Mutations in a minibinder against a LIM zinc-binding domain-containing protein

The target is a LIM zinc-binding domain-containing protein from Thermoplasmata.

Target sequence: MEIETRLIKKVARFPKICTNCNNEITIDALYHQEEGVEEHIHSLIARRFCSDCYARYGEQKLLSGNE

Starting binder: HSRFVNYAIKIEGNFNTVEIDGVIYRFIIDPKLGVEKSPRKRKVLIDHMLQAIEEIKENPEYSREDIKDLLDGRHQIAMHKIRKLQ

Every structure here is modeled, so read each effect on binding as a prediction rather than a measurement.

The first trial puts tyrosine in place of the binder's Asp66, which forms a salt bridge with target Arg13 and rests against target Phe14. The mutation is computed to be unfavorable, so the starting design remains the parent, on which the next trial builds. No reliable bound arrangement emerges, plausibly because the bulky, neutral ring gives up the charge pairing.

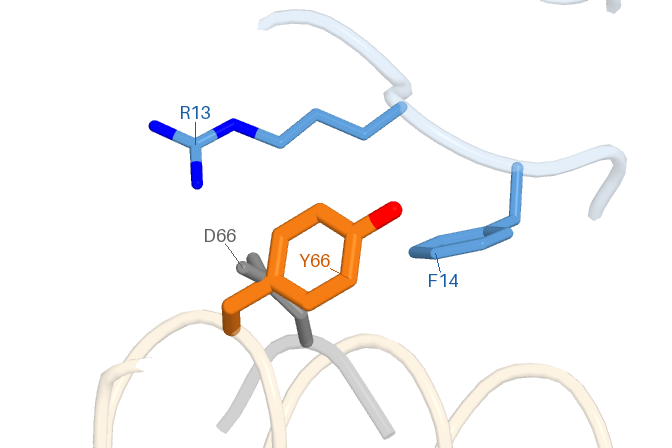
Tyrosine in place of Asp66 near target Arg13 and Phe14, with the old side chain gray, the new one orange and target residues blue. Each close-up shows one of several predicted models, with close polar atoms joined by dashes; the text counts only contacts that most of the models share.

Trial 2 tests threonine in place of His80, a second-helix residue grazing target Ile17 and Asn22. The computed effect is about neutral, and the parent stays. Threonine only brushes Ile17, suggesting that the histidine ring contributes little.

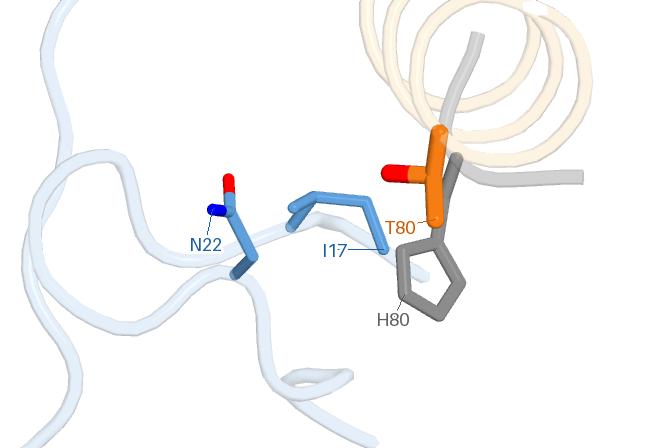
Threonine in place of His80, with target Ile17 and Asn22.

Trial 3 places glutamine in place of Glu55, on the first helix at the fringe of target Phe14. This is computed to be favorable and becomes the parent. Glutamine remains just as peripheral, while binder His80 now rests against target Asn22. The local contacts do not explain the gain.

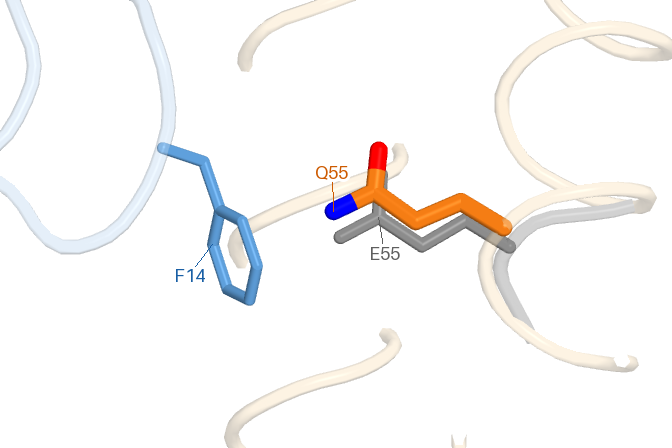
Glutamine in place of Glu55, with target Phe14.

Trial 4 has asparagine in place of Asp69, which lies against target Phe14 and forms a salt bridge with target Lys16. The change is computed to be strongly unfavorable and is dropped. The binder cannot be placed with confidence. Since asparagine keeps nearly the same shape, the negative charge is probably what matters.

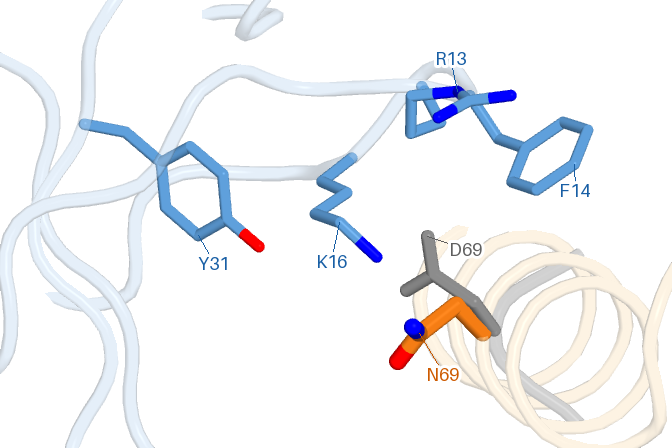
Asparagine in place of Asp69, with target Arg13, Phe14, Lys16 and Tyr31.

Trial 5 combines serine in place of Asp69, tyrosine in place of Leu70 and methionine in place of Gln76, all on the second helix. Asp69 pairs with target Lys16 and joins Leu70 against target Phe14, while Gln76 skims target Ile17 and Arg48. Computed to be strongly unfavorable, the set is discarded. Its bound geometry is uncertain; losing the charge at 69 might suffice, but no mutation is isolated.

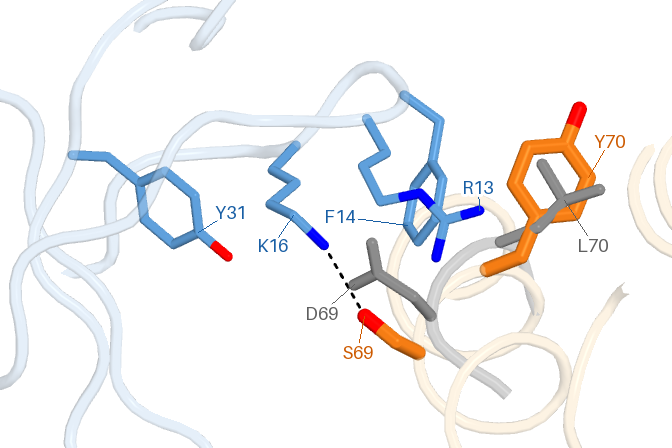
Serine in place of Asp69 and tyrosine in place of Leu70, with target Arg13, Phe14, Lys16 and Tyr31.

Trial 6 uses phenylalanine in place of the loop residue Tyr62, glutamine in place of Asp66 and tyrosine in place of Leu70. All the original residues touch target Phe14, and Asp66 also pairs with target Arg13. The result is computed to be highly unfavorable, leaving the parent unchanged. Without a dependable model of the complex, crowding around Phe14 and the lost charge are only candidate explanations.

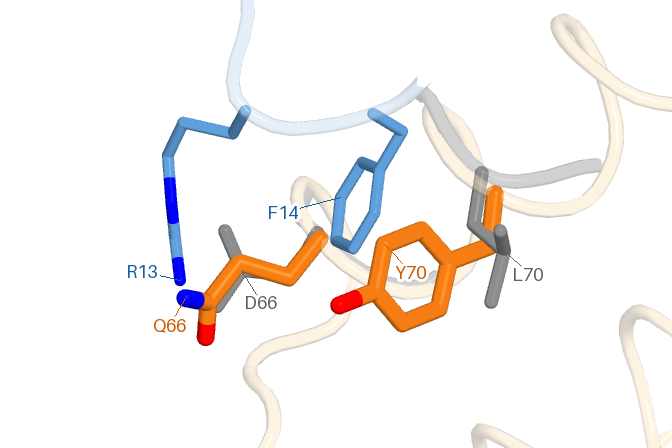
Glutamine in place of Asp66 and tyrosine in place of Leu70, overlaid on the parent's pose beside target Arg13 and Phe14.

Trial 7 brings tryptophan in place of Asp69, methionine in place of Leu70 and valine in place of Gln76. This again alters the contacts with target Phe14 and Lys16, and the faint ones with Ile17 and Arg48. The combination is computed to be strongly unfavorable and is set aside. No convincing complex forms, perhaps because of the missing carboxylate or the added bulk.

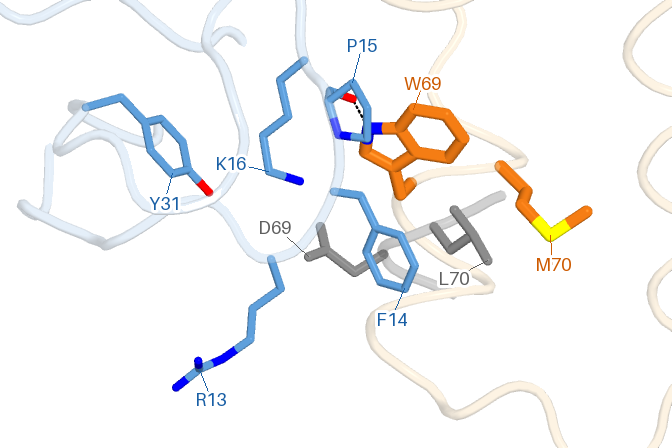
Tryptophan in place of Asp69 and methionine in place of Leu70, with target Arg13, Phe14, Pro15, Lys16 and Tyr31.

Trial 8 tries asparagine in place of His80, which in this parent leans on target Asn22. The mutation is computed to be favorable and is carried forward. Asparagine sits against target Ile17 and hydrogen-bonds to the backbone of Asn22. Its amide may reach a partner that the shorter threonine cannot.

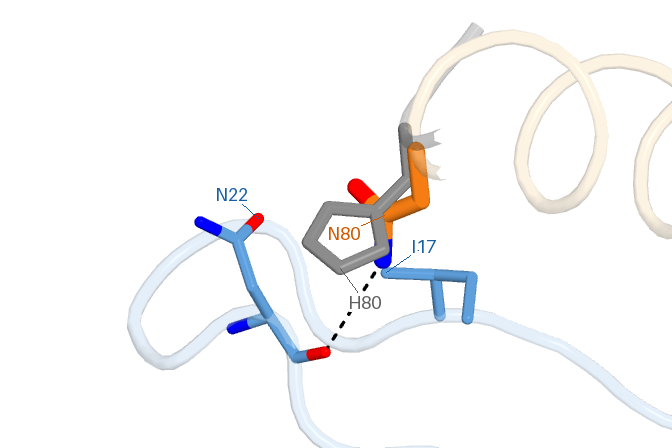
Asparagine in place of His80, with target Ile17 and Asn22.

Trial 9 puts alanine in place of Leu70, a neighbor of target Phe14. This is computed to be unfavorable by a wide margin, so leucine stays. The binder's placement becomes uncertain, probably because a methyl group covers too little of the hydrophobic ring.

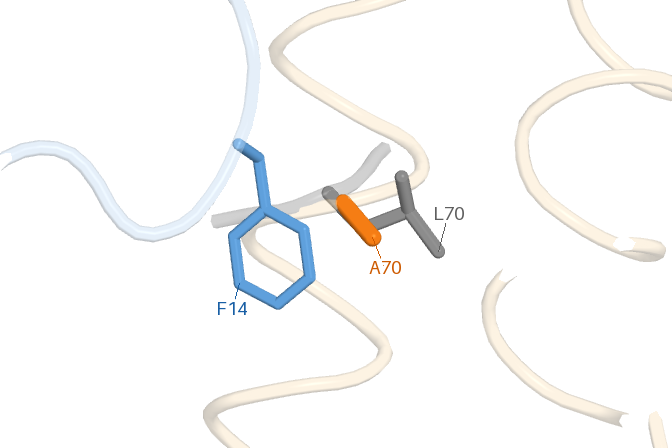
Alanine in place of Leu70, with target Phe14.

Trial 10 joins leucine in place of Ile28, tryptophan in place of Tyr62 and isoleucine in place of Leu70. Ile28, on the third strand, just reaches target Leu44, and the others contact target Phe14. Together they are computed to be strongly unfavorable, and none is kept. The new contacts cannot be trusted. Each mutation preserves its chemical class, so shape may matter at one or more of these sites.

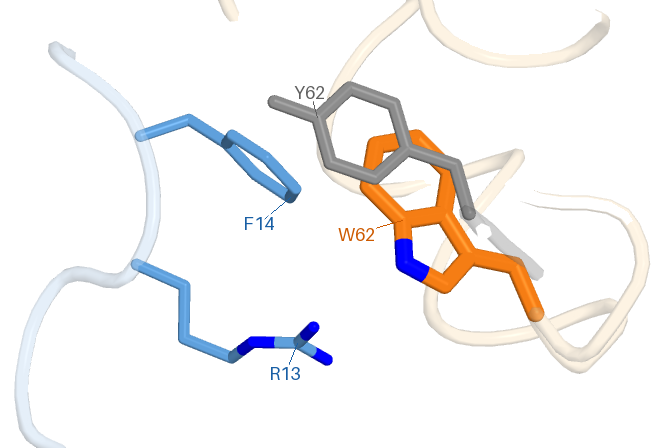
Tryptophan in place of Tyr62, with target Arg13 and Phe14.

Trial 11 has phenylalanine in place of Asn80, which touches target Ile17 and bonds to the backbone of target Asn22. The computed outcome is strongly unfavorable, and asparagine remains. No clear binding mode appears. The ring cannot make that hydrogen bond, but threonine is tolerated without it, so hydrophobic bulk is the likelier problem.

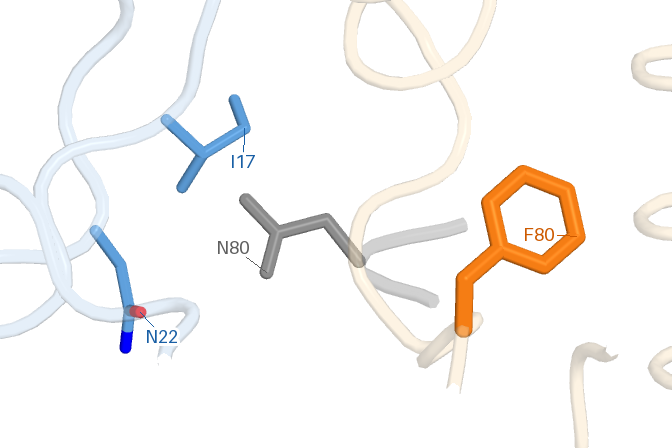
Phenylalanine in place of Asn80, overlaid on the parent's pose beside target Ile17 and Asn22.

Trial 12 tests aspartate in place of Gln76, now lying against target Ile17. Computed to be favorable, this variant becomes the parent. Aspartate keeps that contact, hydrogen-bonds to the Ile17 backbone and forms a salt bridge with target Arg48. Elsewhere, binder Arg83 gains a hydrogen bond to target Asn22 as Asn80 loses its own, and binder Asp66 leaves target Phe14. A short acceptor near both backbone and arginine seems to outweigh those losses.

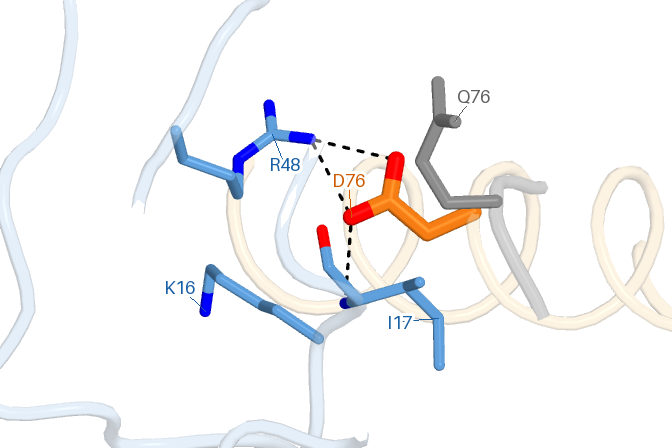
Aspartate in place of Gln76, with target Lys16, Ile17 and Arg48.

Trial 13 uses valine in place of Ile28, which now rests on target Leu44. Predicted binding is essentially unchanged, and the parent is retained. The smaller valine hardly reaches Leu44, suggesting that this contact is worth little.

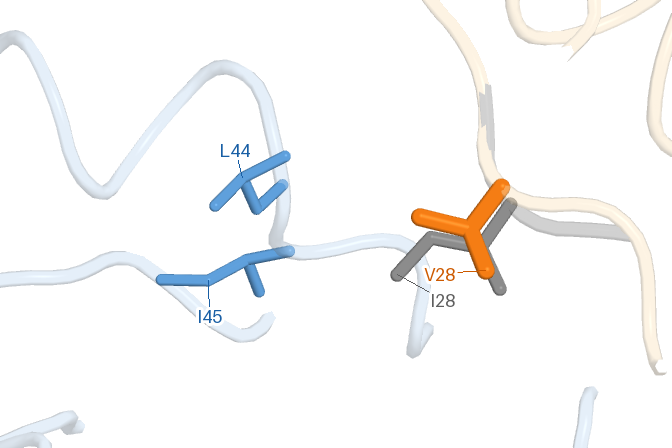
Valine in place of Ile28, with target Leu44 and Ile45.

Trial 14 combines valine in place of Gln55, alanine in place of Tyr62 and proline in place of Asp72. Gln55 grazes target Phe14, Tyr62 lies against it, and Asp72 forms a salt bridge with target Arg48. The set is computed to be strongly unfavorable and is dropped. Its docking is unresolved. Proline could disrupt the second helix while removing a charge, and alanine could uncover Phe14, but their shares are unknown.

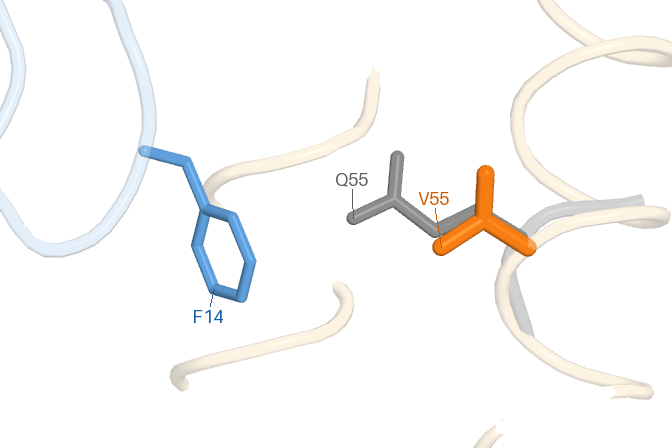
Valine in place of Gln55, overlaid on the parent's pose beside target Phe14.

Trial 15 puts arginine in place of Ile77, which nestles against target Pro15 and Ile17. This is computed to be highly unfavorable, so isoleucine stays. No credible interface results, likely because a long, charged side chain suits this nonpolar patch poorly.

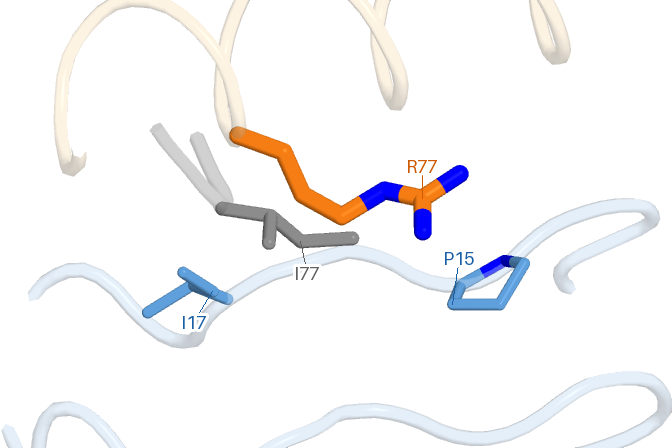
Arginine in place of Ile77, with target Pro15 and Ile17.

Trial 16 brings valine in place of Ile28, tyrosine in place of His48 and serine in place of Asp76. Ile28 touches target Leu44, His48 on the binder's first helix has no lasting target contact, and Asp76 engages target Ile17 and Arg48. The combination is computed to be favorable and becomes the parent.

Serine keeps the hydrogen bond to the Ile17 backbone and touches Arg48 without a salt bridge, while Tyr48 still has no steady partner. Val28 meets target Ala46, and backbone hydrogen bonds now link binder Ile24 and Arg26 to target Ser43, and Arg26 and Val28 to target Ile45. This strand pairing may explain the gain, but valine alone is neutral and no single mutation can take the credit.

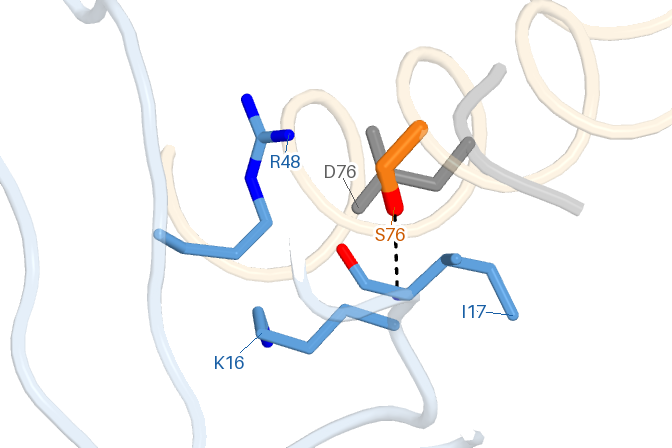
Serine in place of Asp76, with target Lys16, Ile17 and Arg48.

Trial 17 tries methionine in place of Val28, which bonds to the backbone of target Ile45 and touches Ala46. The mutation is computed to be unfavorable and is not kept. Methionine only skims target Leu44 and Ala46. Binder Arg26 and Phe27 lose their hold on Ile45, and binder Lys68 loses its salt bridge with target Glu35. A long, flexible side chain probably supports the pairing less well than compact, beta-branched valine.

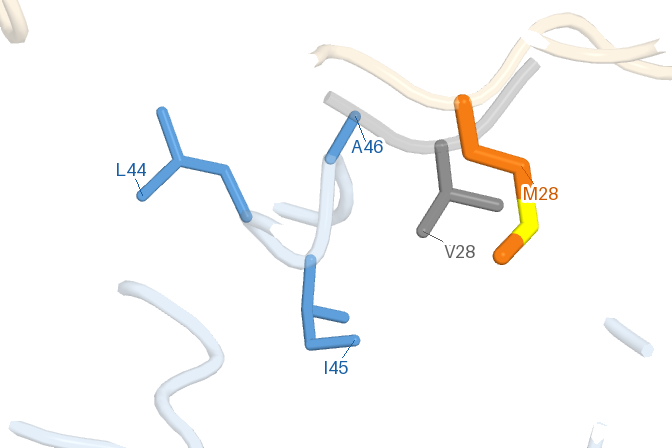
Methionine in place of Val28, with target Leu44, Ile45 and Ala46.

Trial 18 has isoleucine in place of Asp66, glutamine in place of Ser76 and lysine in place of Arg83. The original residues bond to target Arg13, the Ile17 backbone and Asn22, respectively. The set is computed to be strongly unfavorable, and the parent stands. No trustworthy complex is obtained; disturbing any of these polar links could contribute.

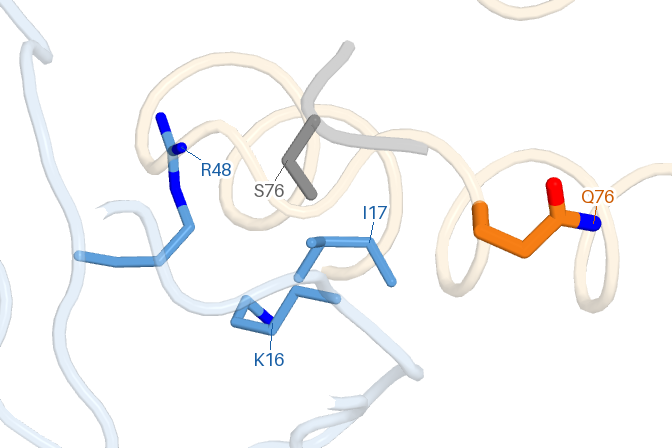
Glutamine in place of Ser76, overlaid on the parent's pose beside target Lys16, Ile17 and Arg48.

The best design overall comes from trial 16 and is computed to be far more favorable than the start, with a confidently modeled interface. It carries Val28, Tyr48, Gln55, Ser76 and Asn80.

Final binder: HSRFVNYAIKIEGNFNTVEIDGVIYRFVIDPKLGVEKSPRKRKVLIDYMLQAIEQIKENPEYSREDIKDLLDGRHSIAMNKIRKLQ

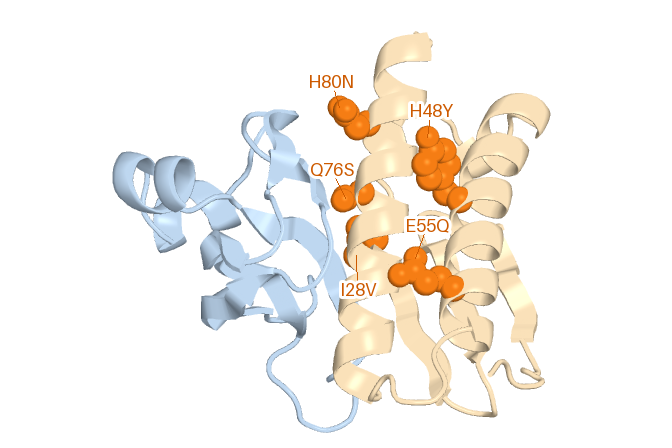
The whole final complex, with the target pale blue, the binder pale orange and side chains that differ from the start as orange spheres.

For this target, the predictions favor a helix that surrounds nonpolar contacts with acidic residues. Binder Leu70 and the nearby Tyr62 cover target Phe14, while Ile77 covers target Pro15 and Ile17. Binder Asp66, Asp69 and Asp72 meet target Arg13, Lys16 and Arg48, respectively, with the clearest case for charge at 69. Tyr62 and Asp72 change only in combinations, so their individual importance is less certain.

The predictions also favor a short hydrogen-bonding side chain at binder position 76, a small amide at 80 and, for unclear reasons, glutamine over glutamate at 55. Beside the helix, they favor a binder strand paired with the target backbone at Ser43 and Ile45, with a compact residue such as valine at 28. They argue against removing the binder's interface acids, trimming Leu70, putting arginine at 77, or placing a large hydrophobic ring at 80 or a long side chain at 28.